A methionine stands out at this site, its flexible, sulfur-bearing side chain lying against phenylalanine rings of the binder. It belongs to our target, the radical SAM core domain of the probable dual-specificity RNA methyltransferase RlmN from Pseudothermotoga lettingae.

Target sequence: HEGYATACISTQIGCPVKCSFCATGQSGFVRNLDAGEIVSQILAIEKDSKQTVRNIVYMGMGEPLLNYDNVIKSIKILIDKKTKNIGIRRVTLSTVGIPEMILKLSEERLDLNLAISLHASTNEKRDQIIPINRKYSIQEIINAAKNYQERSDRRLTIEYILIKEFNDFDEDARKLAKLLNGLKVFVNLIPVNSTFSNFEKPAKWKINRFKEILINSGIEAEIRYEKGAD

Starting minibinder, 87 residues: DEYKVFKVFNKFMIKFMASKNTKERVKLVKKFFKKLAKVLGIDLSDKKFKKILKSVLKDVEKASDSYDGMLAVKEYVMPLYAELANQ

Predicted complex (target, then binder):
Amino acid sequence: HEGYATACISTQIGCPVKCSFCATGQSGFVRNLDAGEIVSQILAIEKDSKQTVRNIVYMGMGEPLLNYDNVIKSIKILIDKKTKNIGIRRVTLSTVGIPEMILKLSEERLDLNLAISLHASTNEKRDQIIPINRKYSIQEIINAAKNYQERSDRRLTIEYILIKEFNDFDEDARKLAKLLNGLKVFVNLIPVNSTFSNFEKPAKWKINRFKEILINSGIEAEIRYEKGAD
Amino acid sequence: DEYKVFKVFNKFMIKFMASKNTKERVKLVKKFFKKLAKVLGIDLSDKKFKKILKSVLKDVEKASDSYDGMLAVKEYVMPLYAELANQ
Repeated sequence: HEGYATACISTQIGCPVKCSFCATGQSGFVRNLDAGEIVSQILAIEKDSKQTVRNIVYMGMGEPLLNYDNVIKSIKILIDKKTKNIGIRRVTLSTVGIPEMILKLSEERLDLNLAISLHASTNEKRDQIIPINRKYSIQEIINAAKNYQERSDRRLTIEYILIKEFNDFDEDARKLAKLLNGLKVFVNLIPVNSTFSNFEKPAKWKINRFKEILINSGIEAEIRYEKGAD
Repeated sequence: DEYKVFKVFNKFMIKFMASKNTKERVKLVKKFFKKLAKVLGIDLSDKKFKKILKSVLKDVEKASDSYDGMLAVKEYVMPLYAELANQ
């Protein structure tokens, strides 16, 4: 229903996760938000919009799995019938991937939607844009996600930024498809549109071909930002 | 300084997710970038800053809803914000 709001929720002040999209620096980290601070964001959105929040995405500032206890507590408060009664199927947690915390999450039996900011199909390329990959490799992340899916029976979302002449090759798409084989998954392909560094968006035909390779391999995929553009 | 940047960004994010149409979202992004520049001491006439803003607005205008728009903002701004928060 279009009359409902979606809340995008921060979980930390600053973020300890380094990302090469931050071309010159290290991410700053100050502290975790507590569960009350997390929940208060939903209330603020409802007040400003004068609409009921029914969709929640933990994709604001911070890595939610590094503030695990407060994030889980906030989710339990928000889904409780006596508070906001938000359906768990409308809660999405977006993470760069922390395998031990994904495994712990599967034990909560909450069955929320899990989105993984993967952005590359090989460790060599992921190391270059997400240095925390050196601690948590792609295979470890995917294995944990597979375990999560076996218990939750929920479709996983994979987020993949397409960067010209870096991770947009046909072989990258084939490796991604092989990596995701056997998973119930949806891939969000996000053409980079940043002039923040030397990153460039691939040509439209490359983006479409990357999607075609995934589709032909049985992987559902969509190009984000193409819905409103010609 | 990190608290000021966090407050500016989080307030923007709350209003952006509550927005009802593209015109509101474009206005919010412009206001956010002005406030961010003030907190960070960035000159609004800076070529790199203006180029980033133009790119973000283009993607926000194409976004089908506030969620898609926030993905666009996050991809451009979060790395910049994290970098500058460490200064």

Every structure and verdict here comes from prediction rather than measurement. Each mutant is compared with its parent, the best design so far, and only improvements are carried forward. Substituted residues are always the binder's, and the partners they touch are the target's.

## Mutant 1: Ala18→Val/Leu71→Phe

Ala18, in helix 1, rests against target Asp48 and Ser49; Leu71, in helix 4, meets Met59 and Arg224. The predicted effect on binding is detrimental. The mutant cannot be placed reliably, but either larger side chain may crowd its neighbors.

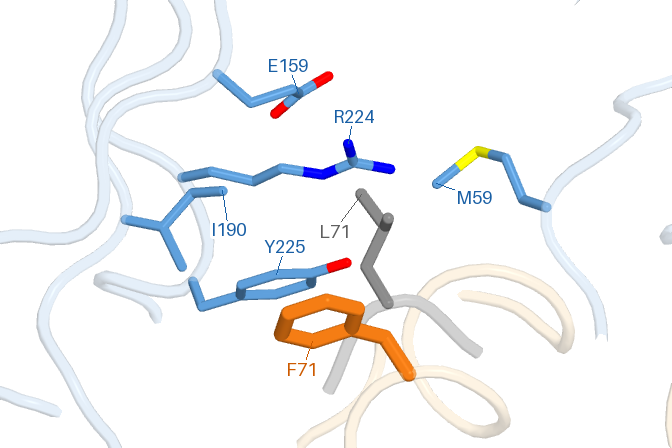
Leu71→Phe near target Met59 and Arg224, with the old side chain gray, the new one orange and target residues blue. Each close-up shows one of several predicted models, with close polar atoms joined by dashes; only those that persist from model to model count as bonds in the text.

## Mutant 2: Tyr67→Phe/Tyr76→Leu

In helix 4, Tyr67 touches target Val57 and Met59, while Tyr76 hydrogen-bonds to Asn193. When both are replaced, binding should persist about unchanged. The new contacts are uncertain, though neither hydroxyl seems essential.

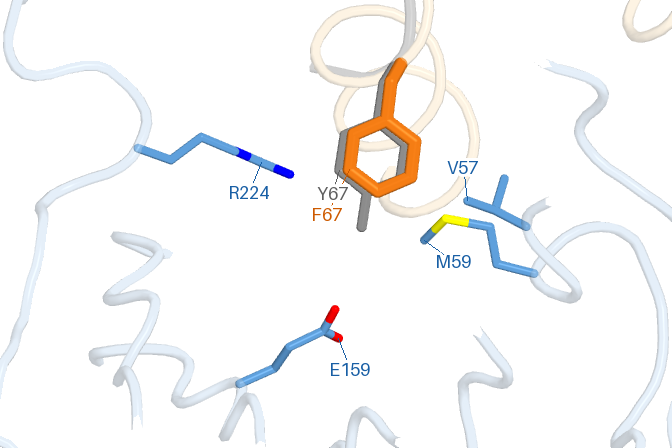
Tyr67→Phe near target Val57 and Met59.

## Mutant 3: Met13→Thr/Glu83→Thr

Met13, in helix 1, covers target Cys8, Ile9, Ser10 and Gly60; Glu83, in helix 4, grazes Phe196. If both become threonine, binding is likely to be comparable. No dependable structure explains why shortening the methionine is tolerated.

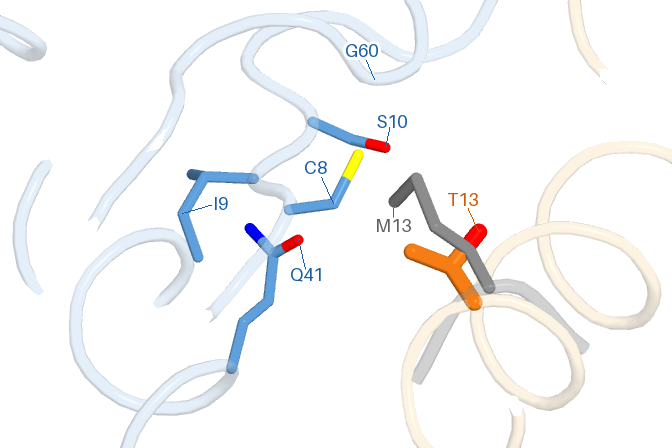
Met13→Thr near target Cys8, Ile9 and Ser10.

## Mutant 4: Met17→Ile/Glu83→Val

Met17, in helix 1, lies on the target strand bearing Thr6 and Cys8, while Glu83 skims Phe196. This mutant shows poorer predicted binding. Its placement is unclear, but position 83 has already tolerated threonine, so suspicion falls on the branched isoleucine replacing a flexible methionine.

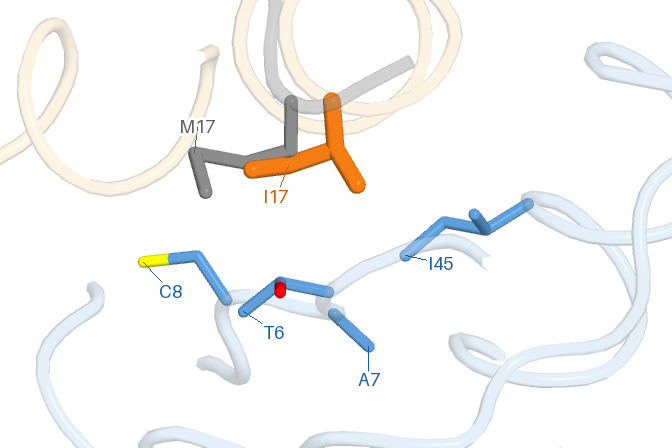
Met17→Ile near target Thr6 and Cys8.

## Mutant 5: Lys74→Ala/Leu80→Met

In helix 4, Lys74 hydrogen-bonds to the backbone of target Met59, and Leu80 contacts Phe196. Of parent and mutant, the better predicted binder is the parent. The new geometry is unresolved; alanine's inability to make that bond is one possible cause.

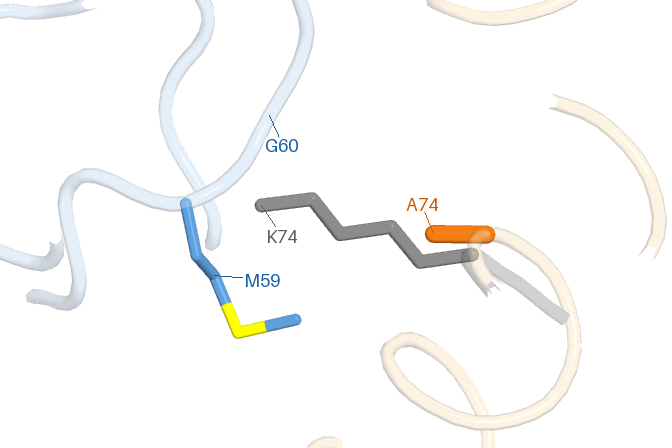
Lys74→Ala, laid onto the parent's pose, near target Met59 and Gly60.

## Mutant 6: Ile52→Gln/Tyr67→Glu

Ile52, in helix 3, leans on target Phe196, and Tyr67 on Val57 and Met59. Here's the takeaway: predicted binding holds steady. No trustworthy arrangement emerges to explain this tolerance of polar replacements.

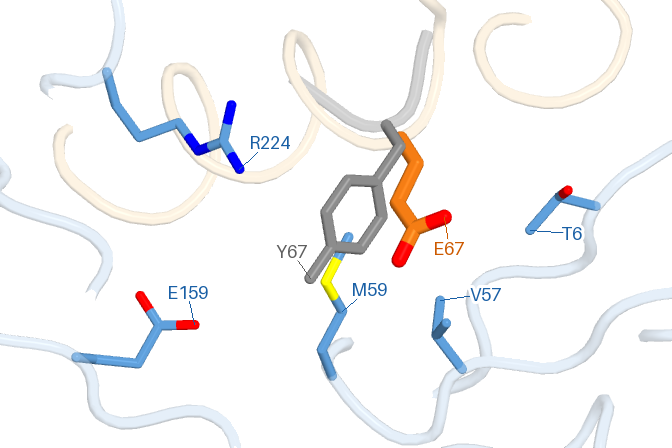
Tyr67→Glu near target Val57, Met59 and Arg224.

## Mutant 7: Lys62→Asp/Val77→Met

Lys62, in helix 3, brushes target Tyr225; Val77, in helix 4, has no lasting partner. The computed effect on binding is favorable, and this mutant becomes the parent. Asp62 now meets target Lys227 and Met77 reaches Ala23, although several contacts with Phe196 disappear. Better charge pairing, longer reach or both may be responsible.

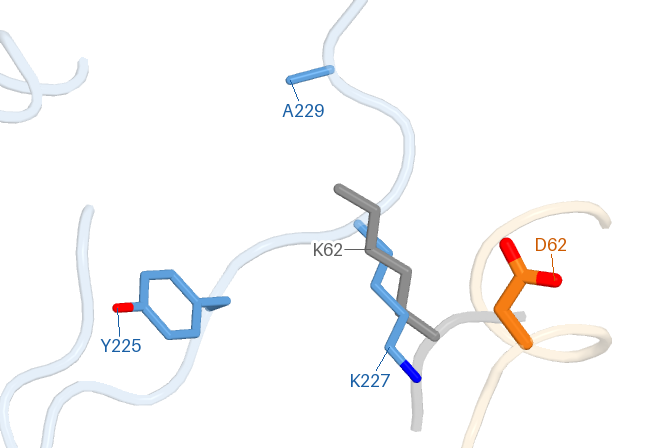
Lys62→Asp near target Tyr225 and Lys227.

## Mutant 8: Lys58→Asp/Ser64→Pro

Lys58, in helix 3, and Ser64, in the following loop, only graze target Gly228 and Lys227, respectively. With these substitutions, binding should strengthen, so both are kept. Neither new residue holds a contact, but hydrogen bonds appear from binder Asn10 to target Gln41 and from binder Glu83 to target Ser197. The benefit may be indirect, perhaps through proline stiffening the loop.

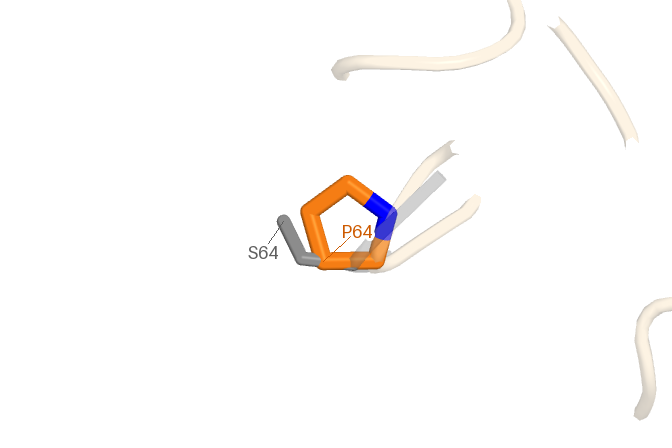
Ser64→Pro, with no target residue close enough to draw.

## Mutant 9: Ala18→His/Lys74→Asp

Ala18 sits against target Asp48 and Ser49, and Lys74 bonds to the Met59 backbone. If these substitutions are made, binding is likely to be far poorer. Without a reliable structure, we can only infer that histidine is too bulky, or that aspartate fails because it cannot donate lysine's hydrogen bond.

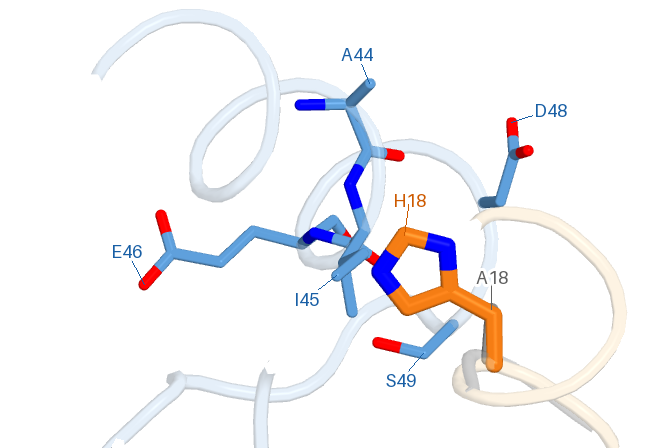
Ala18→His, laid onto the parent's pose, near target Asp48 and Ser49.

## Mutant 10: Val5→Ser/Phe6→Trp

In helix 1, Val5 touches target Ser27, and Phe6 nestles among Ile13, Leu33 and Met61. This mutant shows far poorer modelled binding. Its position is uncertain; tryptophan may overfill that hydrophobic patch, though losing valine could also matter.

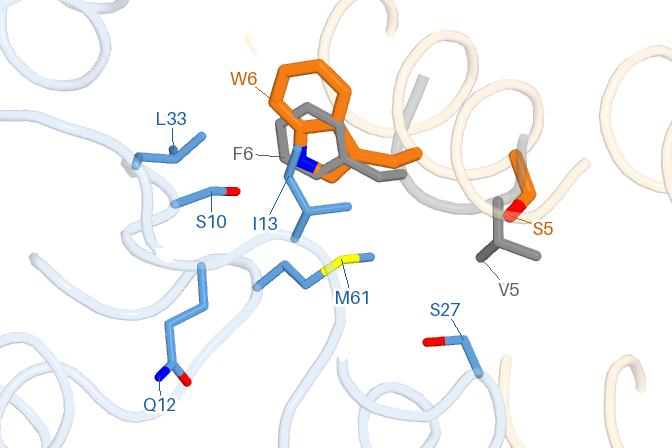
Val5→Ser/Phe6→Trp near target Ile13, Ser27, Leu33 and Met61.

## Mutant 11: Glu2→Lys/Phe6→Glu

Glu2, early in helix 1, contacts target Val30, while Phe6 occupies the patch around Met61. Of the two designs, the parent is predicted to bind far better. No convincing complex emerges. Putting a carboxylate among hydrophobic residues is probably costly, but the charge reversal at position 2 may contribute.

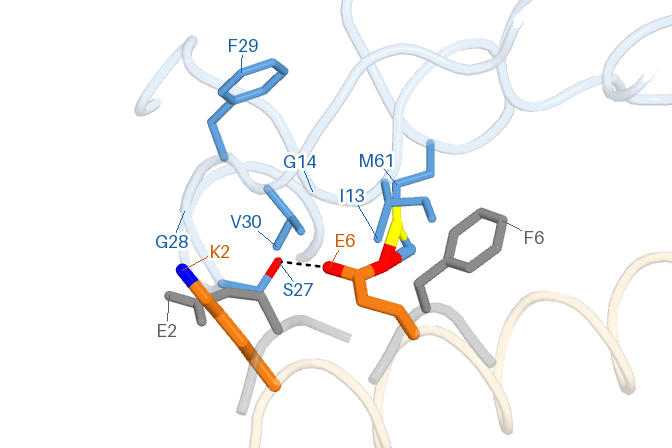
Glu2→Lys/Phe6→Glu near target Ile13, Val30 and Met61.

## Mutant 12: Phe9→Arg/Tyr76→Leu

Phe9, in helix 1, covers target Thr24, Gly60 and Met61; Tyr76 lies against Asn193 and Thr195. The takeaway: predicted binding deteriorates sharply. The new contacts are unknown, but Tyr76→Leu is tolerated in mutant 2, making the charged arginine the likelier cause.

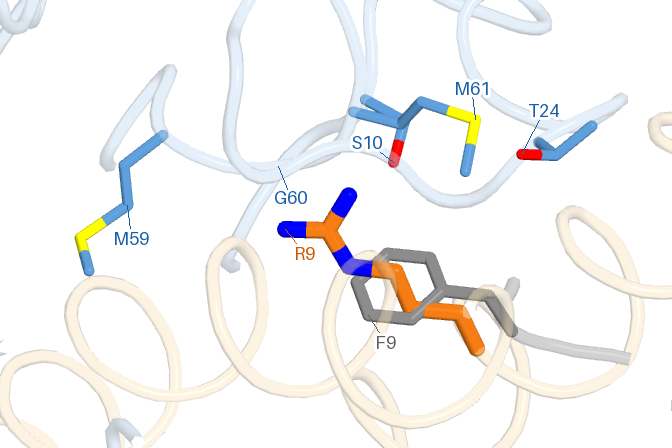
Phe9→Arg near target Thr24, Gly60 and Met61.

## Mutant 13: Glu75→Ser/Met78→Trp

In helix 4, Glu75 forms a salt bridge with target Arg224, and Met78 touches Ser20 through Ala23, Gln26 and Phe196. The expected effect on binding is detrimental. The binder shifts, leaving Ser75 without a steady partner and Trp78 against target Ser20, Ile129, Ile163 and Phe199. Either the lost bridge or the added bulk could be to blame.

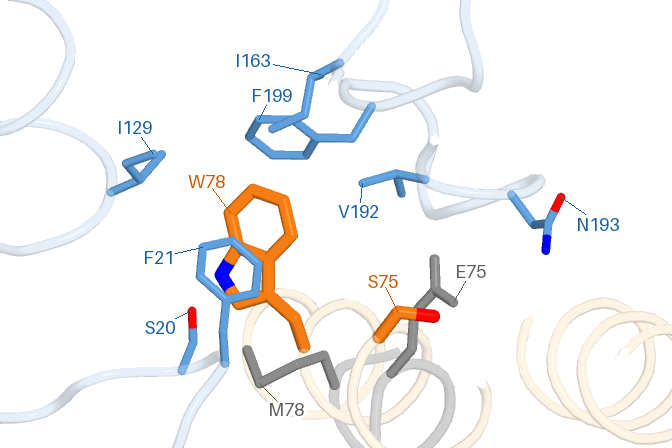
Glu75→Ser/Met78→Trp near target Ser20, Ile129, Ile163 and Phe199.

## Mutant 14: Asp68→Thr/Ala72→Ile

In helix 4, Asp68 lightly touches target Tyr225, to which Ala72 makes a backbone hydrogen bond. When both are replaced, binding should strengthen, giving a new parent. The binder repositions, and both new side chains settle on target Ile190. Their branched, more hydrophobic surfaces plausibly suit it, though we cannot divide the credit.

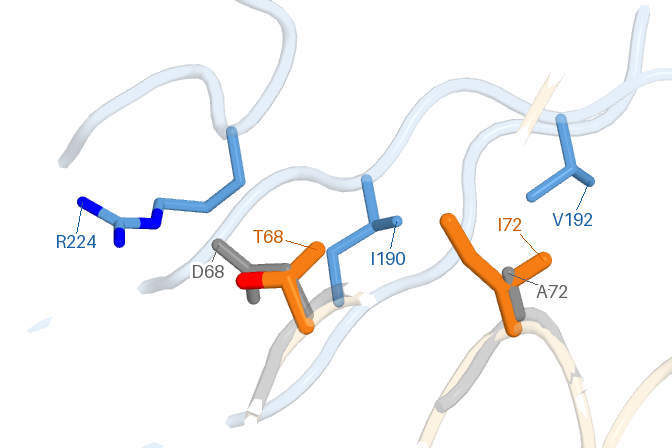
Asp68→Thr/Ala72→Ile near target Ile190, with the old binder laid onto the new pose.

## Mutant 15: Glu61→Thr/Ala85→Val

Glu61, in helix 3, has no stable partner, and loop residue Ala85 skims target Thr24. If both are changed, binding is likely to be comparable, so the parent stays. Thr61 scarcely reaches target Glu226 and Val85 holds no contact, suggesting that both positions are peripheral.

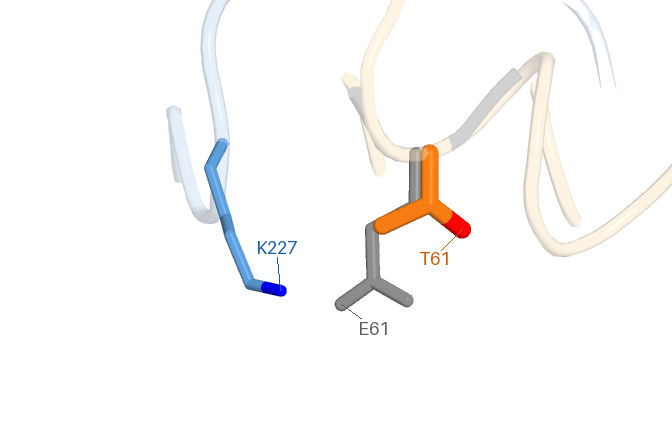
Glu61→Thr near target Lys227.

## Mutant 16: Asn10→Gln/Glu75→Phe

Asn10, in helix 1, hydrogen-bonds to target Ser10, and Glu75 now rests on Ile161. This mutant shows better predicted binding and becomes the parent. The longer Gln10 bonds to both Ser10 and Gln41 of the target, while Phe75 fits among Phe21, Ile161, Ile163 and Val192. A ring probably suits that hydrophobic cluster better than a carboxylate, but either substitution may drive the gain.

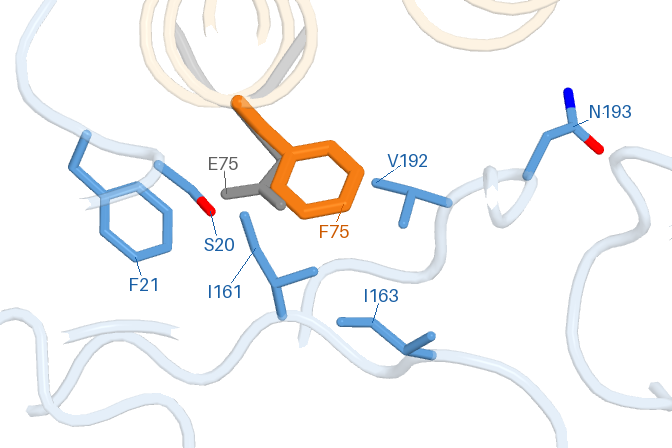
Glu75→Phe near target Phe21, Ile161, Ile163 and Val192.

## Mutant 17: Ser55→Gly/Tyr67→Arg

Ser55, in helix 3, brushes target Asn193 and Phe199; Tyr67 touches Val57 and Met59 and hydrogen-bonds to Glu159. Neither design is clearly the better predicted binder, so the parent remains. Gly55 still grazes Asn193. Arg67 keeps the Met59 contact and forms a salt bridge with Glu159, perhaps an even trade at a tolerant position.

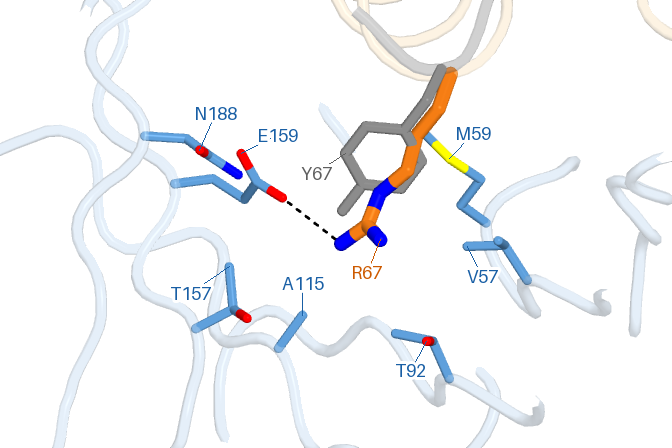
Tyr67→Arg near target Val57, Met59 and Glu159.

## Mutant 18: Ile14→Leu/Asp59→Glu

Ile14, in helix 1, meets target Ile45 and Asp48. Asp59, in helix 3, touches Val192, hydrogen-bonds to Asn193 and pairs with Lys201. The takeaway here: computed binding deteriorates. Leu14 adds target Ala44, and Glu59 keeps the polar bonds but leaves Val192. Binder Thr68 and Ile72 both lose target Ile190, suggesting that the altered side chains disturb packing elsewhere.

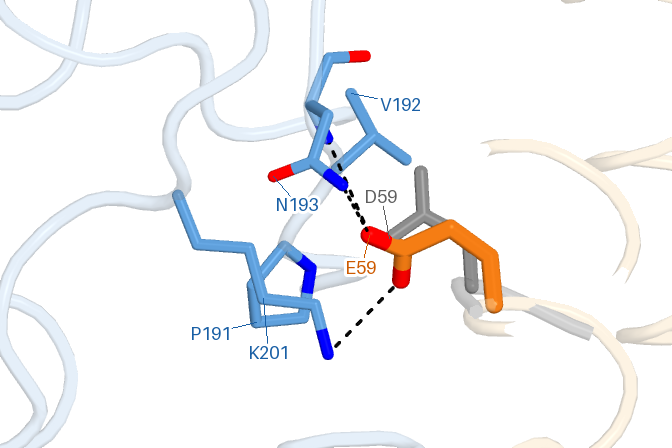
Asp59→Glu near target Val192, Asn193 and Lys201.

## What the target wants

The best design is mutant 16, with a confidently modelled interface and far better predicted binding than the start. It carries Asn10→Gln/Lys58→Asp/Lys62→Asp/Ser64→Pro/Asp68→Thr/Ala72→Ile/Glu75→Phe/Val77→Met.

Final sequence: DEYKVFKVFQKFMIKFMASKNTKERVKLVKKFFKKLAKVLGIDLSDKKFKKILKSVLDDVEDAPDSYTGMLIVKFYMMPLYAELANQ

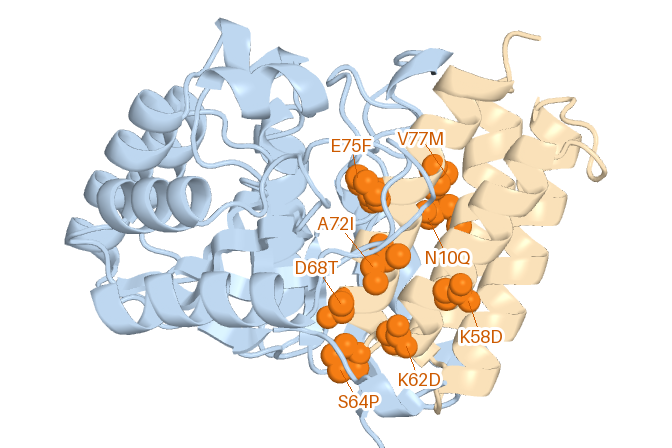
The final complex, with the target pale blue, the binder pale orange and side chains that differ from the start as orange spheres.

Because substitutions come in pairs, advice on single positions is inference. The predictions favor hydrophobic anchors on helices 1 and 4: Phe6 and Phe9 around target Met61, Met17 on the strand at target Cys8, Thr68 and Ile72 against target Ile190, and Phe75 in the cluster around target Ile161.

Around these anchors, they favor polar side chains of suitable reach: Gln10 for target Ser10 and Gln41, Lys74 for the backbone of target Met59 and Gly60, and Asp59 and Asp62 for target Lys201. Proline appears to suit binder position 64, while position 67 accepts varied chemistry. On the binder, the predictions argue against charge at 6 or 9, extra bulk at 6, 18 or 78, and removing the lysine at 74.